# Editing a minibinder against a Myxococcia SCP2 domain

The surface this binder covers is mostly helical and largely hydrophobic, rich in methionine, with a few polar side chains alongside. It belongs to an SCP2 domain-containing protein from Myxococcia, and the minibinder facing it has 76 residues and four helices.

Target sequence: MKSVAEFFEKFEKRAAENTDAATAPNAVYQFNITGDGGGEWNLDLKKGKTSEFVSTGTHGSPGATITVSAEDWLGMINGSLNPMQAFMSGKIKIEGDMTLAMSLQQVMNLAQD

Starting binder: SEKERDEEIFKEFKPLAAVLSIFGGPKSDLLEAYDFYIPMFSGEMAKKKDKLKEFAEALGDRDEEKAEKLLKELEN

In silico complex, binder last:
């Protein structure tokens, strides 16, 4: 994975191919990615969605918000940064409902081959 | 107070579980993280250490229904 934008582009494509799997969390997620290559993305994964799962910008009412640098995001996705070490070092912030945040694991593999 | 301290420790426990769930990691990393936090509890949460370990195991097994149930029990 070469960029955070690539992750979200693949996610949208794969979610559109399997909307039942993509909407399993039934929640809205906000990603605030800092640093070079960062940006703001939100995922609308509420039941009933069939398209437009990924949007840029800040959602007004996310169930959970994840904040991390683009470098650290990619490092964790690519396996070069240990997620436990990153959290313990203060590199990742999660706000909102932690049960909803954990439900993201159901769909993270959609953006990965 | 012990109650307030346990609540602050548990507030870190849940986000770590979320991070490891989102970004992956073996069940052993989750259990290691929980073993780090369990000795810090000194109040009512210290009496629930077996249930805390069950929660970590459910997360590591990706048994979300069991993990959610255990989390609710730990919060009550």
């Amino acid at each position: 994975m070469k960029s955070v934008a690539e992750f979200f582009e693949k996610f949208e494509k794969r979610a559109a191919e399997n909307t039942d799997a993509a909407t399993a969390p039934n929640a809205v997620y906000q990603f605030n990615i800092t640093g070079d290559g960062g940006g703001e993305w939100n995922l609308d994964l509420k039941k009933g969605k069939t398209s437009e799962f990924v949007s840029t910008g800040t959602h007004g009412s996310p169930g959970a918000t994840i904040t991390v640098s683009a470098e650290d995001w990619l490092g964790m996705i690519n396996g070069s940064l240990n997620p436990m070490q990153a959290f313990m070092s203060g590199k990742i912030k999660i706000e909102g409902d932690m049960t909803l945040a954990m439900s993201l694991q159901q769909v993270m593999n959609l953006a990965q081959d | 107070s012990e109650k307030e301290r346990d609540e602050e420790i548990f507030k870190e426990f849940k986000p770590l579980a979320a991070v490891l769930s989102i970004f992956g990691g073996p069940k052993s990393d989750l259990l290691e993280a929980y073993d780090f936090y369990i000795p810090m509890f000194s109040g009512e949460m210290a009496k629930k250490k077996d249930k805390l370990k069950e929660f970590a195991e459910a997360l590591g097994d990706r048994d979300e229904e069991k993990a959610e149930k255990l989390l609710k029990e730990l919060e009550n």

Every structure and outcome here is a computed prediction, with nothing measured in a laboratory. Each step edits the reference, meaning the best design so far, and is compared with it. Edits carry forward only when they improve on it. Edited residues are always the binder's, and the residues they touch are the target's.

## Step 1: Leucine in place of Ala33

Q: Ala33, on helix 2, rests against target Met84. What is the likely effect of leucine here?

A: Likely no real change in predicted binding. Despite its size, leucine only grazes Met84, while binder Ala18 picks up target Met102. Extra bulk seems to buy little here.

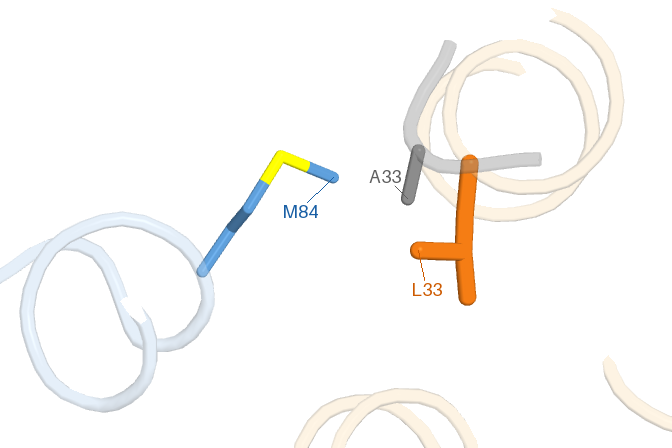
Leucine in place of Ala33 near Met84, with the old side chain gray, the new one orange and the target blue. The close-ups each come from a single predicted structure, whose polar contacts are dashed; the discussion ignores those that don't recur across predictions.

## Step 2: Glutamine in place of Glu64

Q: Glu64, on helix 4, hydrogen-bonds to target Gln105 and Gln106 and leans on the latter. Would glutamine be an upgrade?

A: Yes, a predicted upgrade, and it enters the reference. Gln64 bonds to Ser103 and Gln105, and binder Glu68 also gains a bond to Ser103. These uncharged polar partners may prefer a neutral neighbor to a carboxylate, which is costly to pull out of water.

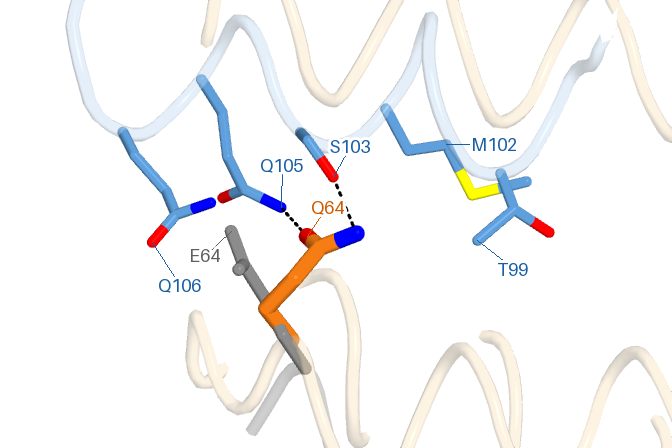
Glutamine in place of Glu64, with target Ser103, Gln105 and Gln106.

## Step 3: Glutamine in place of Lys14

Q: Lys14, on helix 1, lies against target Met98. How does glutamine change affinity?

A: It probably leaves computed affinity unchanged. Glutamine still meets Met98, although binder Ser21 and Ala33 lose their packing against Met102 and Met84, respectively. The positive charge appears dispensable.

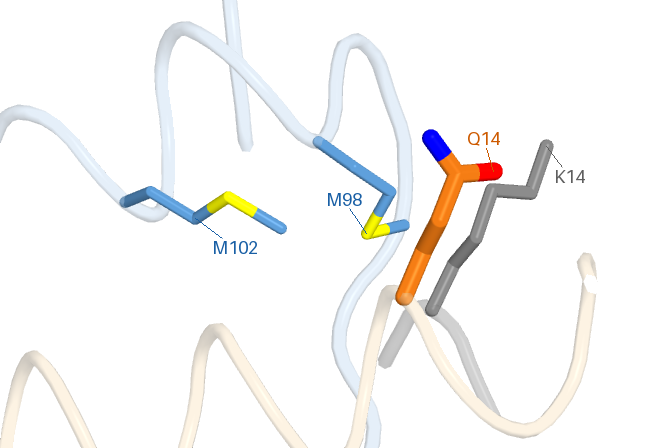
Glutamine in place of Lys14, with target Met98 and Met102.

## Step 4: Alanine in place of Phe36, proline in place of Arg62

Q: Phe36, on helix 2, touches target Met88, and Arg62, in a loop, hydrogen-bonds to target Gln105. Do alanine and proline, respectively, make a better binder?

A: No, the designs are predicted to be on par. Ala36 has no lasting contact, Pro62 only brushes Gln105, and binder Gln64 loses its bond to Ser103. Neither large side chain seems essential.

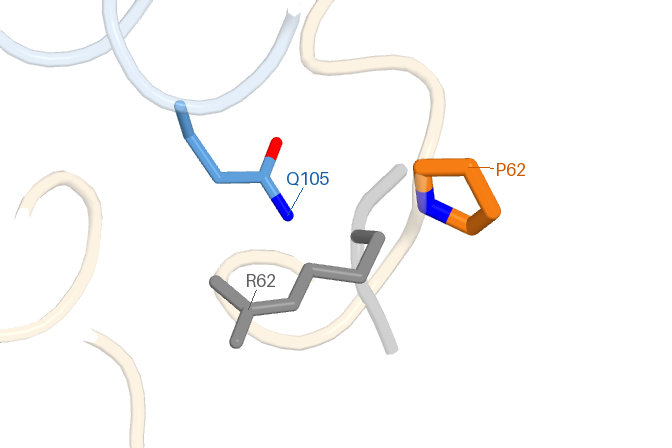
Proline in place of Arg62, with target Gln105.

## Step 5: Leucine in place of Lys14, threonine in place of Ile22

Q: On helix 1, Lys14 meets target Met98, while Ile22 nestles among Ala101, Leu104 and Met108. Is pairing leucine at 14 with threonine at 22 expected to enhance or reduce affinity?

A: It is expected to do neither. Leu14 spans Met98 and Met102, and Thr22 keeps Leu104 and Met108. Threonine's branched shape may preserve enough packing, or leucine may offset a loss.

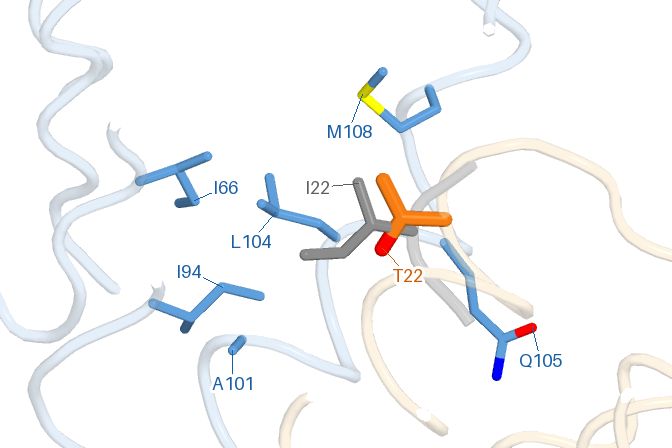
Threonine in place of Ile22, with target Ala101, Leu104 and Met108.

## Step 6: Valine in place of Leu20

Q: Leu20, on helix 1, covers target Pro83 and Met84. Is the valine variant predicted to bind more strongly?

A: No, it appears comparable. The shorter valine falls out of steady contact, and several other contacts lapse. Binder Asp29, however, engages target Asn82 and Met84, and binder Phe23 reaches Ile92, which may compensate.

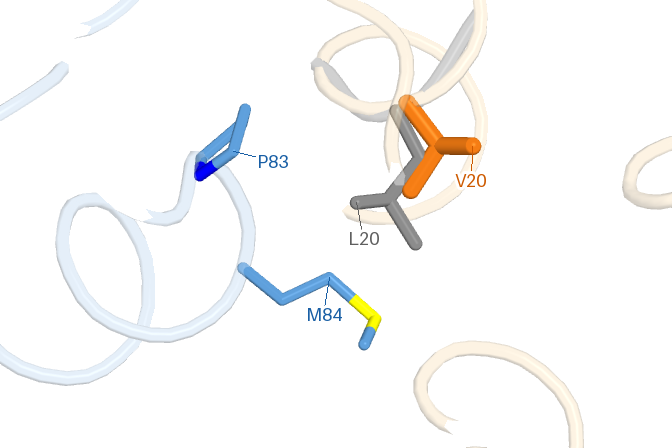
Valine in place of Leu20, with target Pro83 and Met84.

## Step 7: Lysine in place of Pro15

Q: Pro15 sits within helix 1, against target Phe87 and Met98. What is the likely effect of lysine?

A: A large predicted gain in binding, and Lys15 joins the reference. It touches the same two residues, so its partners do not explain the result. Proline lacks a backbone amide hydrogen and strains helices; lysine plausibly steadies this helix while its hydrocarbon stem maintains the packing.

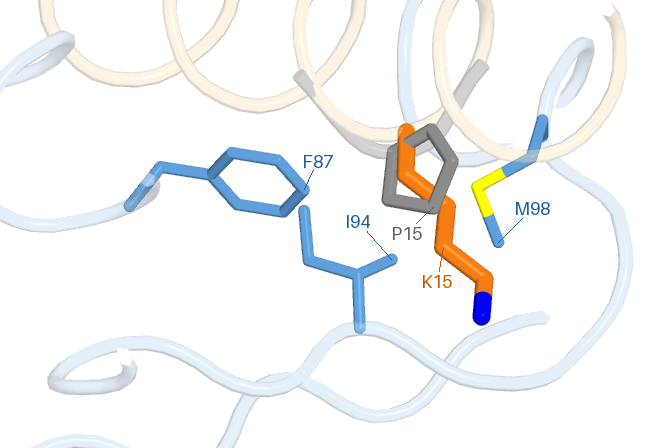
Lysine in place of Pro15, with target Phe87, Ile94 and Met98.

## Step 8: Isoleucine in place of Val19

Q: Val19, on helix 1, fits among target Pro83, Phe87, Ile92 and Ile94. Suppose we swap in isoleucine. Is that an upgrade?

A: No, the prediction is more of a wash. Ile19 gives up Pro83 but keeps the others, and binder Lys15 reaches Ile94. Valine apparently fills this hydrophobic spot well enough.

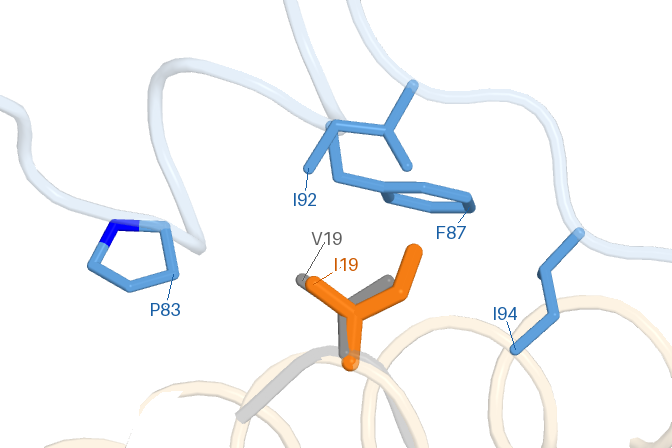
Isoleucine in place of Val19, with target Pro83, Phe87, Ile92 and Ile94.

## Step 9: Histidine in place of Gln64

Q: Gln64 hydrogen-bonds to target Ser103 and Gln105 and rests against Ser103 and Gln106. How does histidine change affinity?

A: Modelled affinity stays about level. Histidine retains the packing without those bonds, while the backbone of binder Leu59 bonds to Gln105. This fits the idea that shedding glutamate's charge matters more than any particular bond.

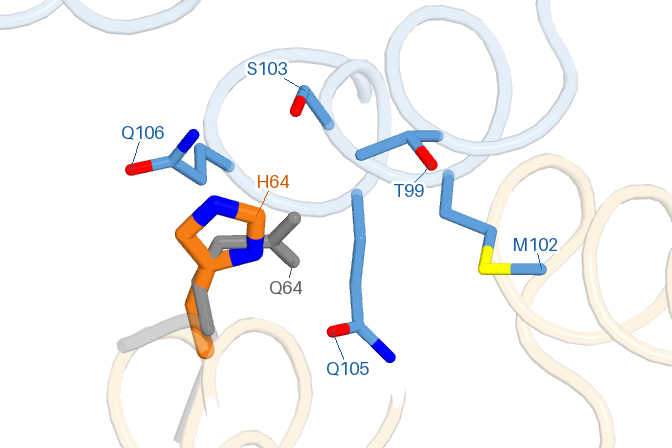
Histidine in place of Gln64, with target Ser103, Gln105 and Gln106.

## Step 10: Aspartate in place of Glu32

Q: Glu32, on helix 2, lies against target Met84. Is the aspartate version a better binder than the reference?

A: No, they are on par in the prediction. Aspartate keeps the charge but hardly reaches Met84, suggesting that this contact contributes little.

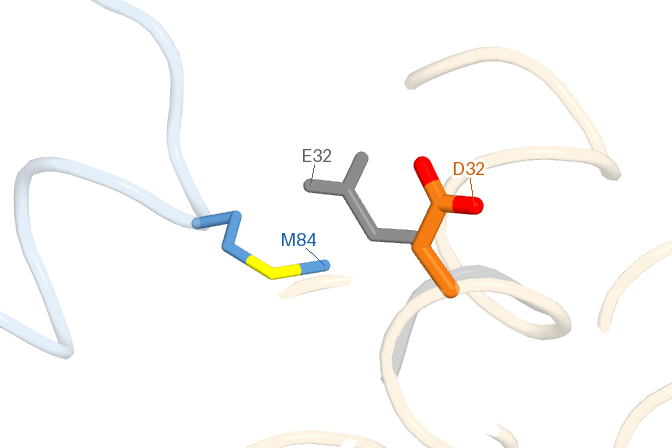
Aspartate in place of Glu32, with target Met84.

## Step 11: Lysine in place of Arg62

Q: From its loop, Arg62 hydrogen-bonds to target Gln105. Should we expect lysine to enhance affinity or reduce it?

A: Neither is expected. Lysine stays positive but only skims Gln105, so the arginine's bond again looks optional.

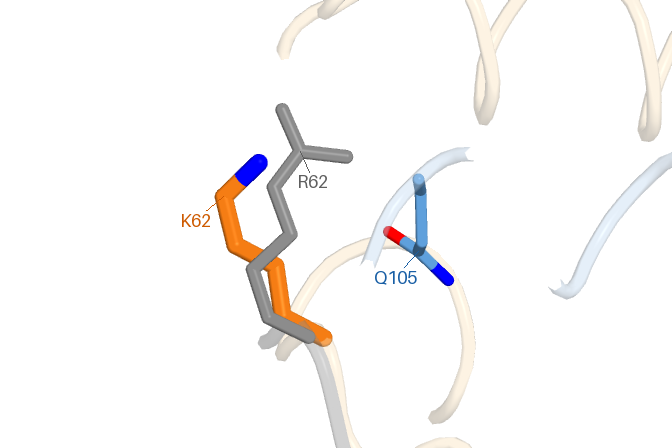
Lysine in place of Arg62, with target Gln105.

## Step 12: Serine in place of Ile22, asparagine in place of Arg62

Q: Ile22 now contacts target Ile66, Ala101, Leu104 and Met108, and Arg62 bonds to Gln105. With serine at 22 and asparagine at 62, is binding predicted to be stronger?

A: No, it is predicted to be weaker. Both new side chains make only glancing contact. Since position 62 tolerates other replacements, the likelier cause is small, polar serine leaving a hydrophobic patch underfilled, though this pair cannot settle that.

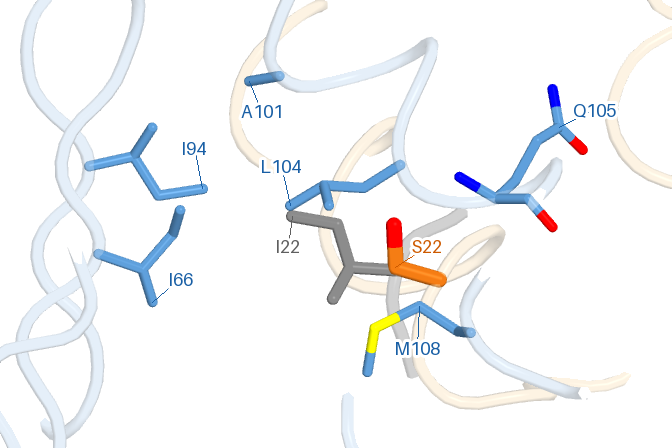
Serine in place of Ile22, with target Ile66, Ala101, Leu104 and Met108.

## Step 13: Methionine in place of Phe23, glutamine in place of Gly24

Q: Phe23 ends helix 1 against target Trp73, Met76, Ile77 and Pro83; Gly24, in the following loop, has no steady partner. What is the likely effect of methionine at 23 with glutamine at 24?

A: Likely a gain in predicted binding, and both carry forward. Met23 keeps the same partners. Gln24 touches Met108 and hydrogen-bonds to Asn109 and the backbone of Gln105. The benefit could come from these added contacts, from flexible methionine fitting more comfortably, or from both.

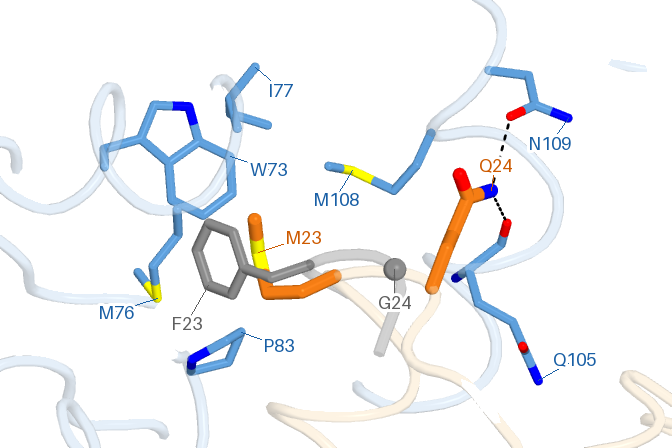
Methionine in place of Phe23 and glutamine in place of Gly24, with target Trp73, Met76, Gln105, Met108 and Asn109.

## Step 14: Tyrosine in place of Asp29, valine in place of Leu59

Q: Asp29, on helix 2, grazes target Met84, and Leu59, on helix 3, presses against target Met102. Would tyrosine and valine, respectively, be an upgrade?

A: No, the computed result is a wash. Tyr29 bonds to Asn82 and lies against it and Pro83, while Val59 nearly loses Met102. Gains and losses, here and elsewhere, may cancel.

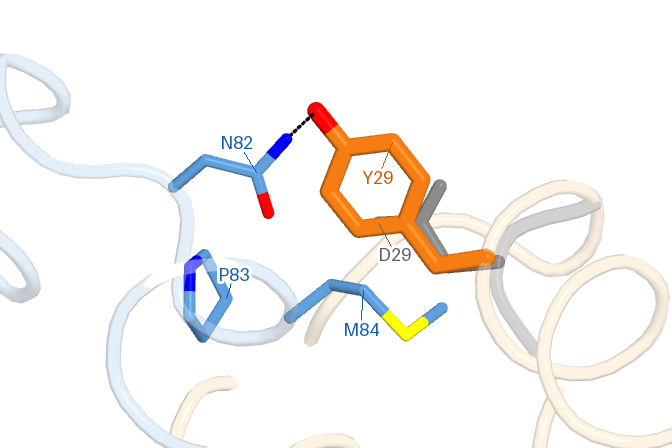
Tyrosine in place of Asp29, with target Asn82, Pro83 and Met84.

## Step 15: Phenylalanine in place of Leu30, lysine in place of Glu68

Q: Leu30, on helix 2, has no lasting target contact, and Glu68, on helix 4, touches target Thr99. How do phenylalanine at 30 and lysine at 68 change affinity?

A: They raise predicted affinity, and both enter the reference. Phe30 merely brushes Gln105, and Lys68 keeps Thr99. Contacts along helix 1 shift, with binder Ala18, Val19 and Ser21 gaining and Leu20 and Ile22 losing. The ring might reseat that helix, or the charge reversal might suit the target, but the contacts give no clear explanation.

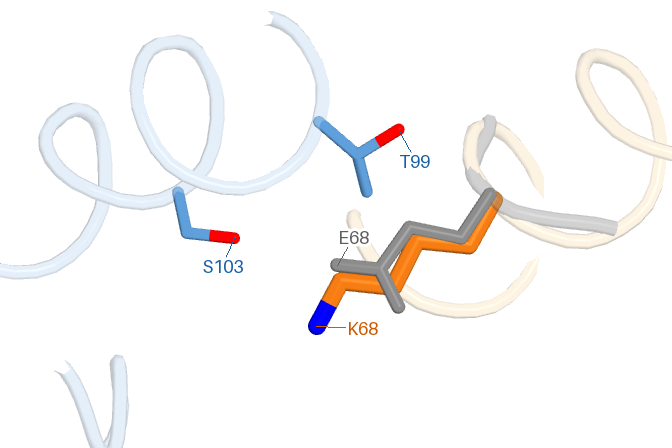
Lysine in place of Glu68, with target Thr99 and Ser103.

## Step 16: Tyrosine in place of Met23, serine in place of Arg62

Q: Met23 sits among target Trp73, Met76, Ile77 and Pro83, and Arg62 now rests against Gln105. Do tyrosine at 23 and serine at 62 make a better binder?

A: No, a far poorer one is predicted. Tyr23 loses Trp73 and Ile77, and Ser62 scarcely meets Gln105. Phenylalanine reaches the whole pocket in earlier designs, so tyrosine's hydroxyl is more suspect than its ring, although serine may share the blame.

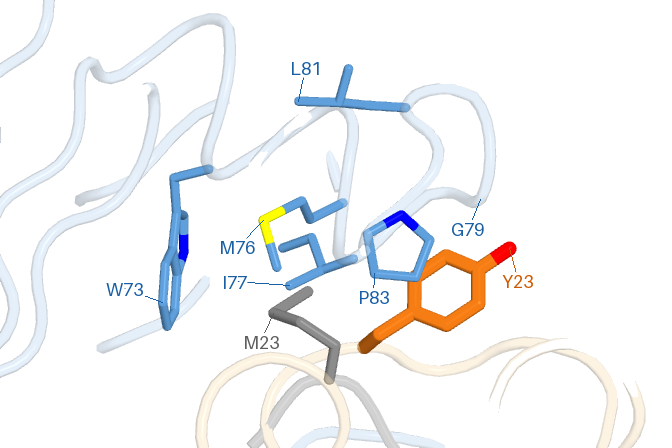
Tyrosine in place of Met23, with target Trp73, Met76, Ile77 and Pro83.

## Step 17: Lysine in place of Arg62, revisited

Q: In this reference, Arg62 touches target Gln105 without a hydrogen bond. Is lysine now expected to enhance or reduce affinity?

A: It is expected to do neither. Lysine makes the same contact, presumably because one long, flexible side chain serves as well as the other.

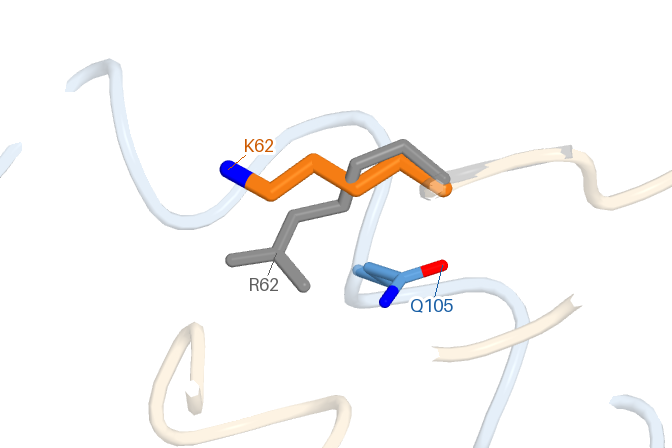
Lysine in place of Arg62, beside target Gln105.

## Step 18: Alanine in place of Glu12, methionine in place of Lys14

Q: On helix 1, Glu12 skims target Phe87, and Lys14 now spans Met98 and Met102. Is the variant with alanine at 12 and methionine at 14 predicted to bind more strongly?

A: No, it appears comparable. Ala12 remains at the fringe of Phe87, and Met14 keeps only Met98. Position 14 again seems undemanding, as every side chain tried there reaches Met98.

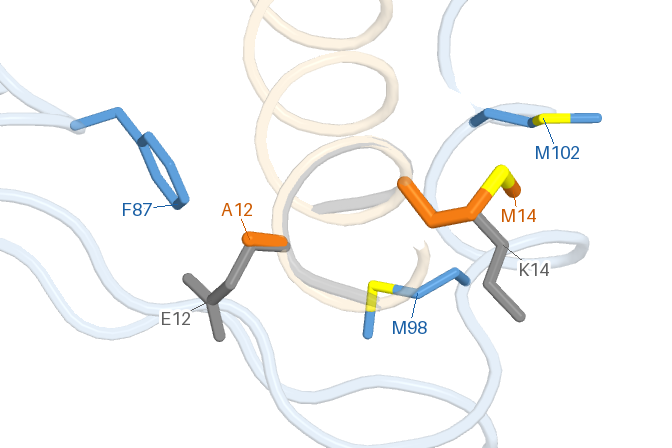
Alanine in place of Glu12 and methionine in place of Lys14, with target Phe87, Met98 and Met102.

## Step 19: Methionine in place of Ala18, glutamate in place of Arg62

Q: Ala18, on helix 1, sits against target Ala101, and Arg62 against Gln105. What is the likely effect of methionine at 18 with glutamate at 62?

A: Likely a loss in predicted binding. Met18 reaches Met98, Ala101 and Met102, and Glu62 keeps Gln105, but binder Lys14 loses both target methionines and binder Ser21 loses Met102. The larger side chain may crowd its neighbors, or the new negative charge may be unwelcome.

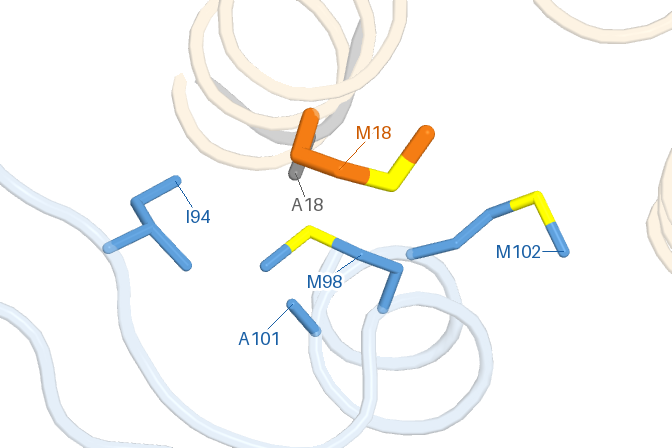
Methionine in place of Ala18, with target Met98, Ala101 and Met102.

## The resulting design

The best design is the reference from step 15, predicted to bind far better than the start. Its edits leave it with Lys15, Met23, Gln24, Phe30, Gln64 and Lys68.

Final binder: SEKERDEEIFKEFKKLAAVLSIMQGPKSDFLEAYDFYIPMFSGEMAKKKDKLKEFAEALGDRDQEKAKKLLKELEN

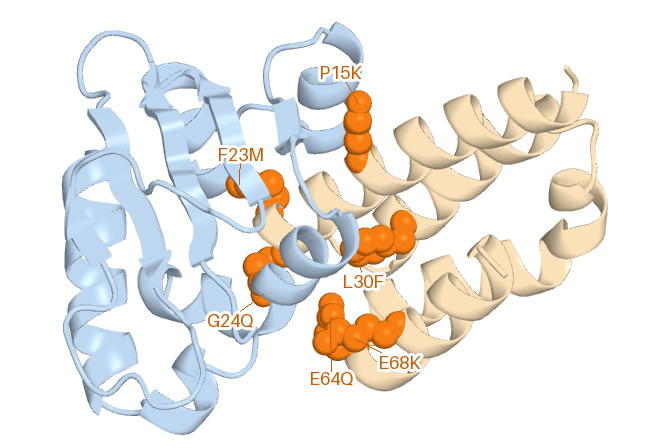
The final complex, with the target pale blue, the binder pale orange and side chains that differ from the start as orange spheres.

## What this target wants from a binder

The predictions favor a regular helix 1 laid along the target's hydrophobic surface. Binder position 15 benefits from a helix-compatible side chain that reaches target Phe87 and Met98. Binder Leu16 covers Met84 and Phe87, and either valine or isoleucine at 19 suits Phe87, Ile92 and Ile94. Position 22 appears to want a branched side chain against Leu104 and Met108, and position 23 a nonpolar one, such as methionine, against Trp73, Met76, Ile77 and Pro83.

At the polar edge, the predictions favor glutamine or histidine over glutamate at binder position 64, near target Ser103 and Gln106. They also favor Gln24 together with Met23, and Phe30 together with Lys68, although neither pair is tested apart. Binder positions 14, 20, 32 and 33 tolerate the replacements tried, and 62 accepts lysine.

Above all, the predictions argue against proline at 15. They also caution against serine at 22, tyrosine at 23 and methionine at 18, with the reservation that each is tested alongside an edit at 62.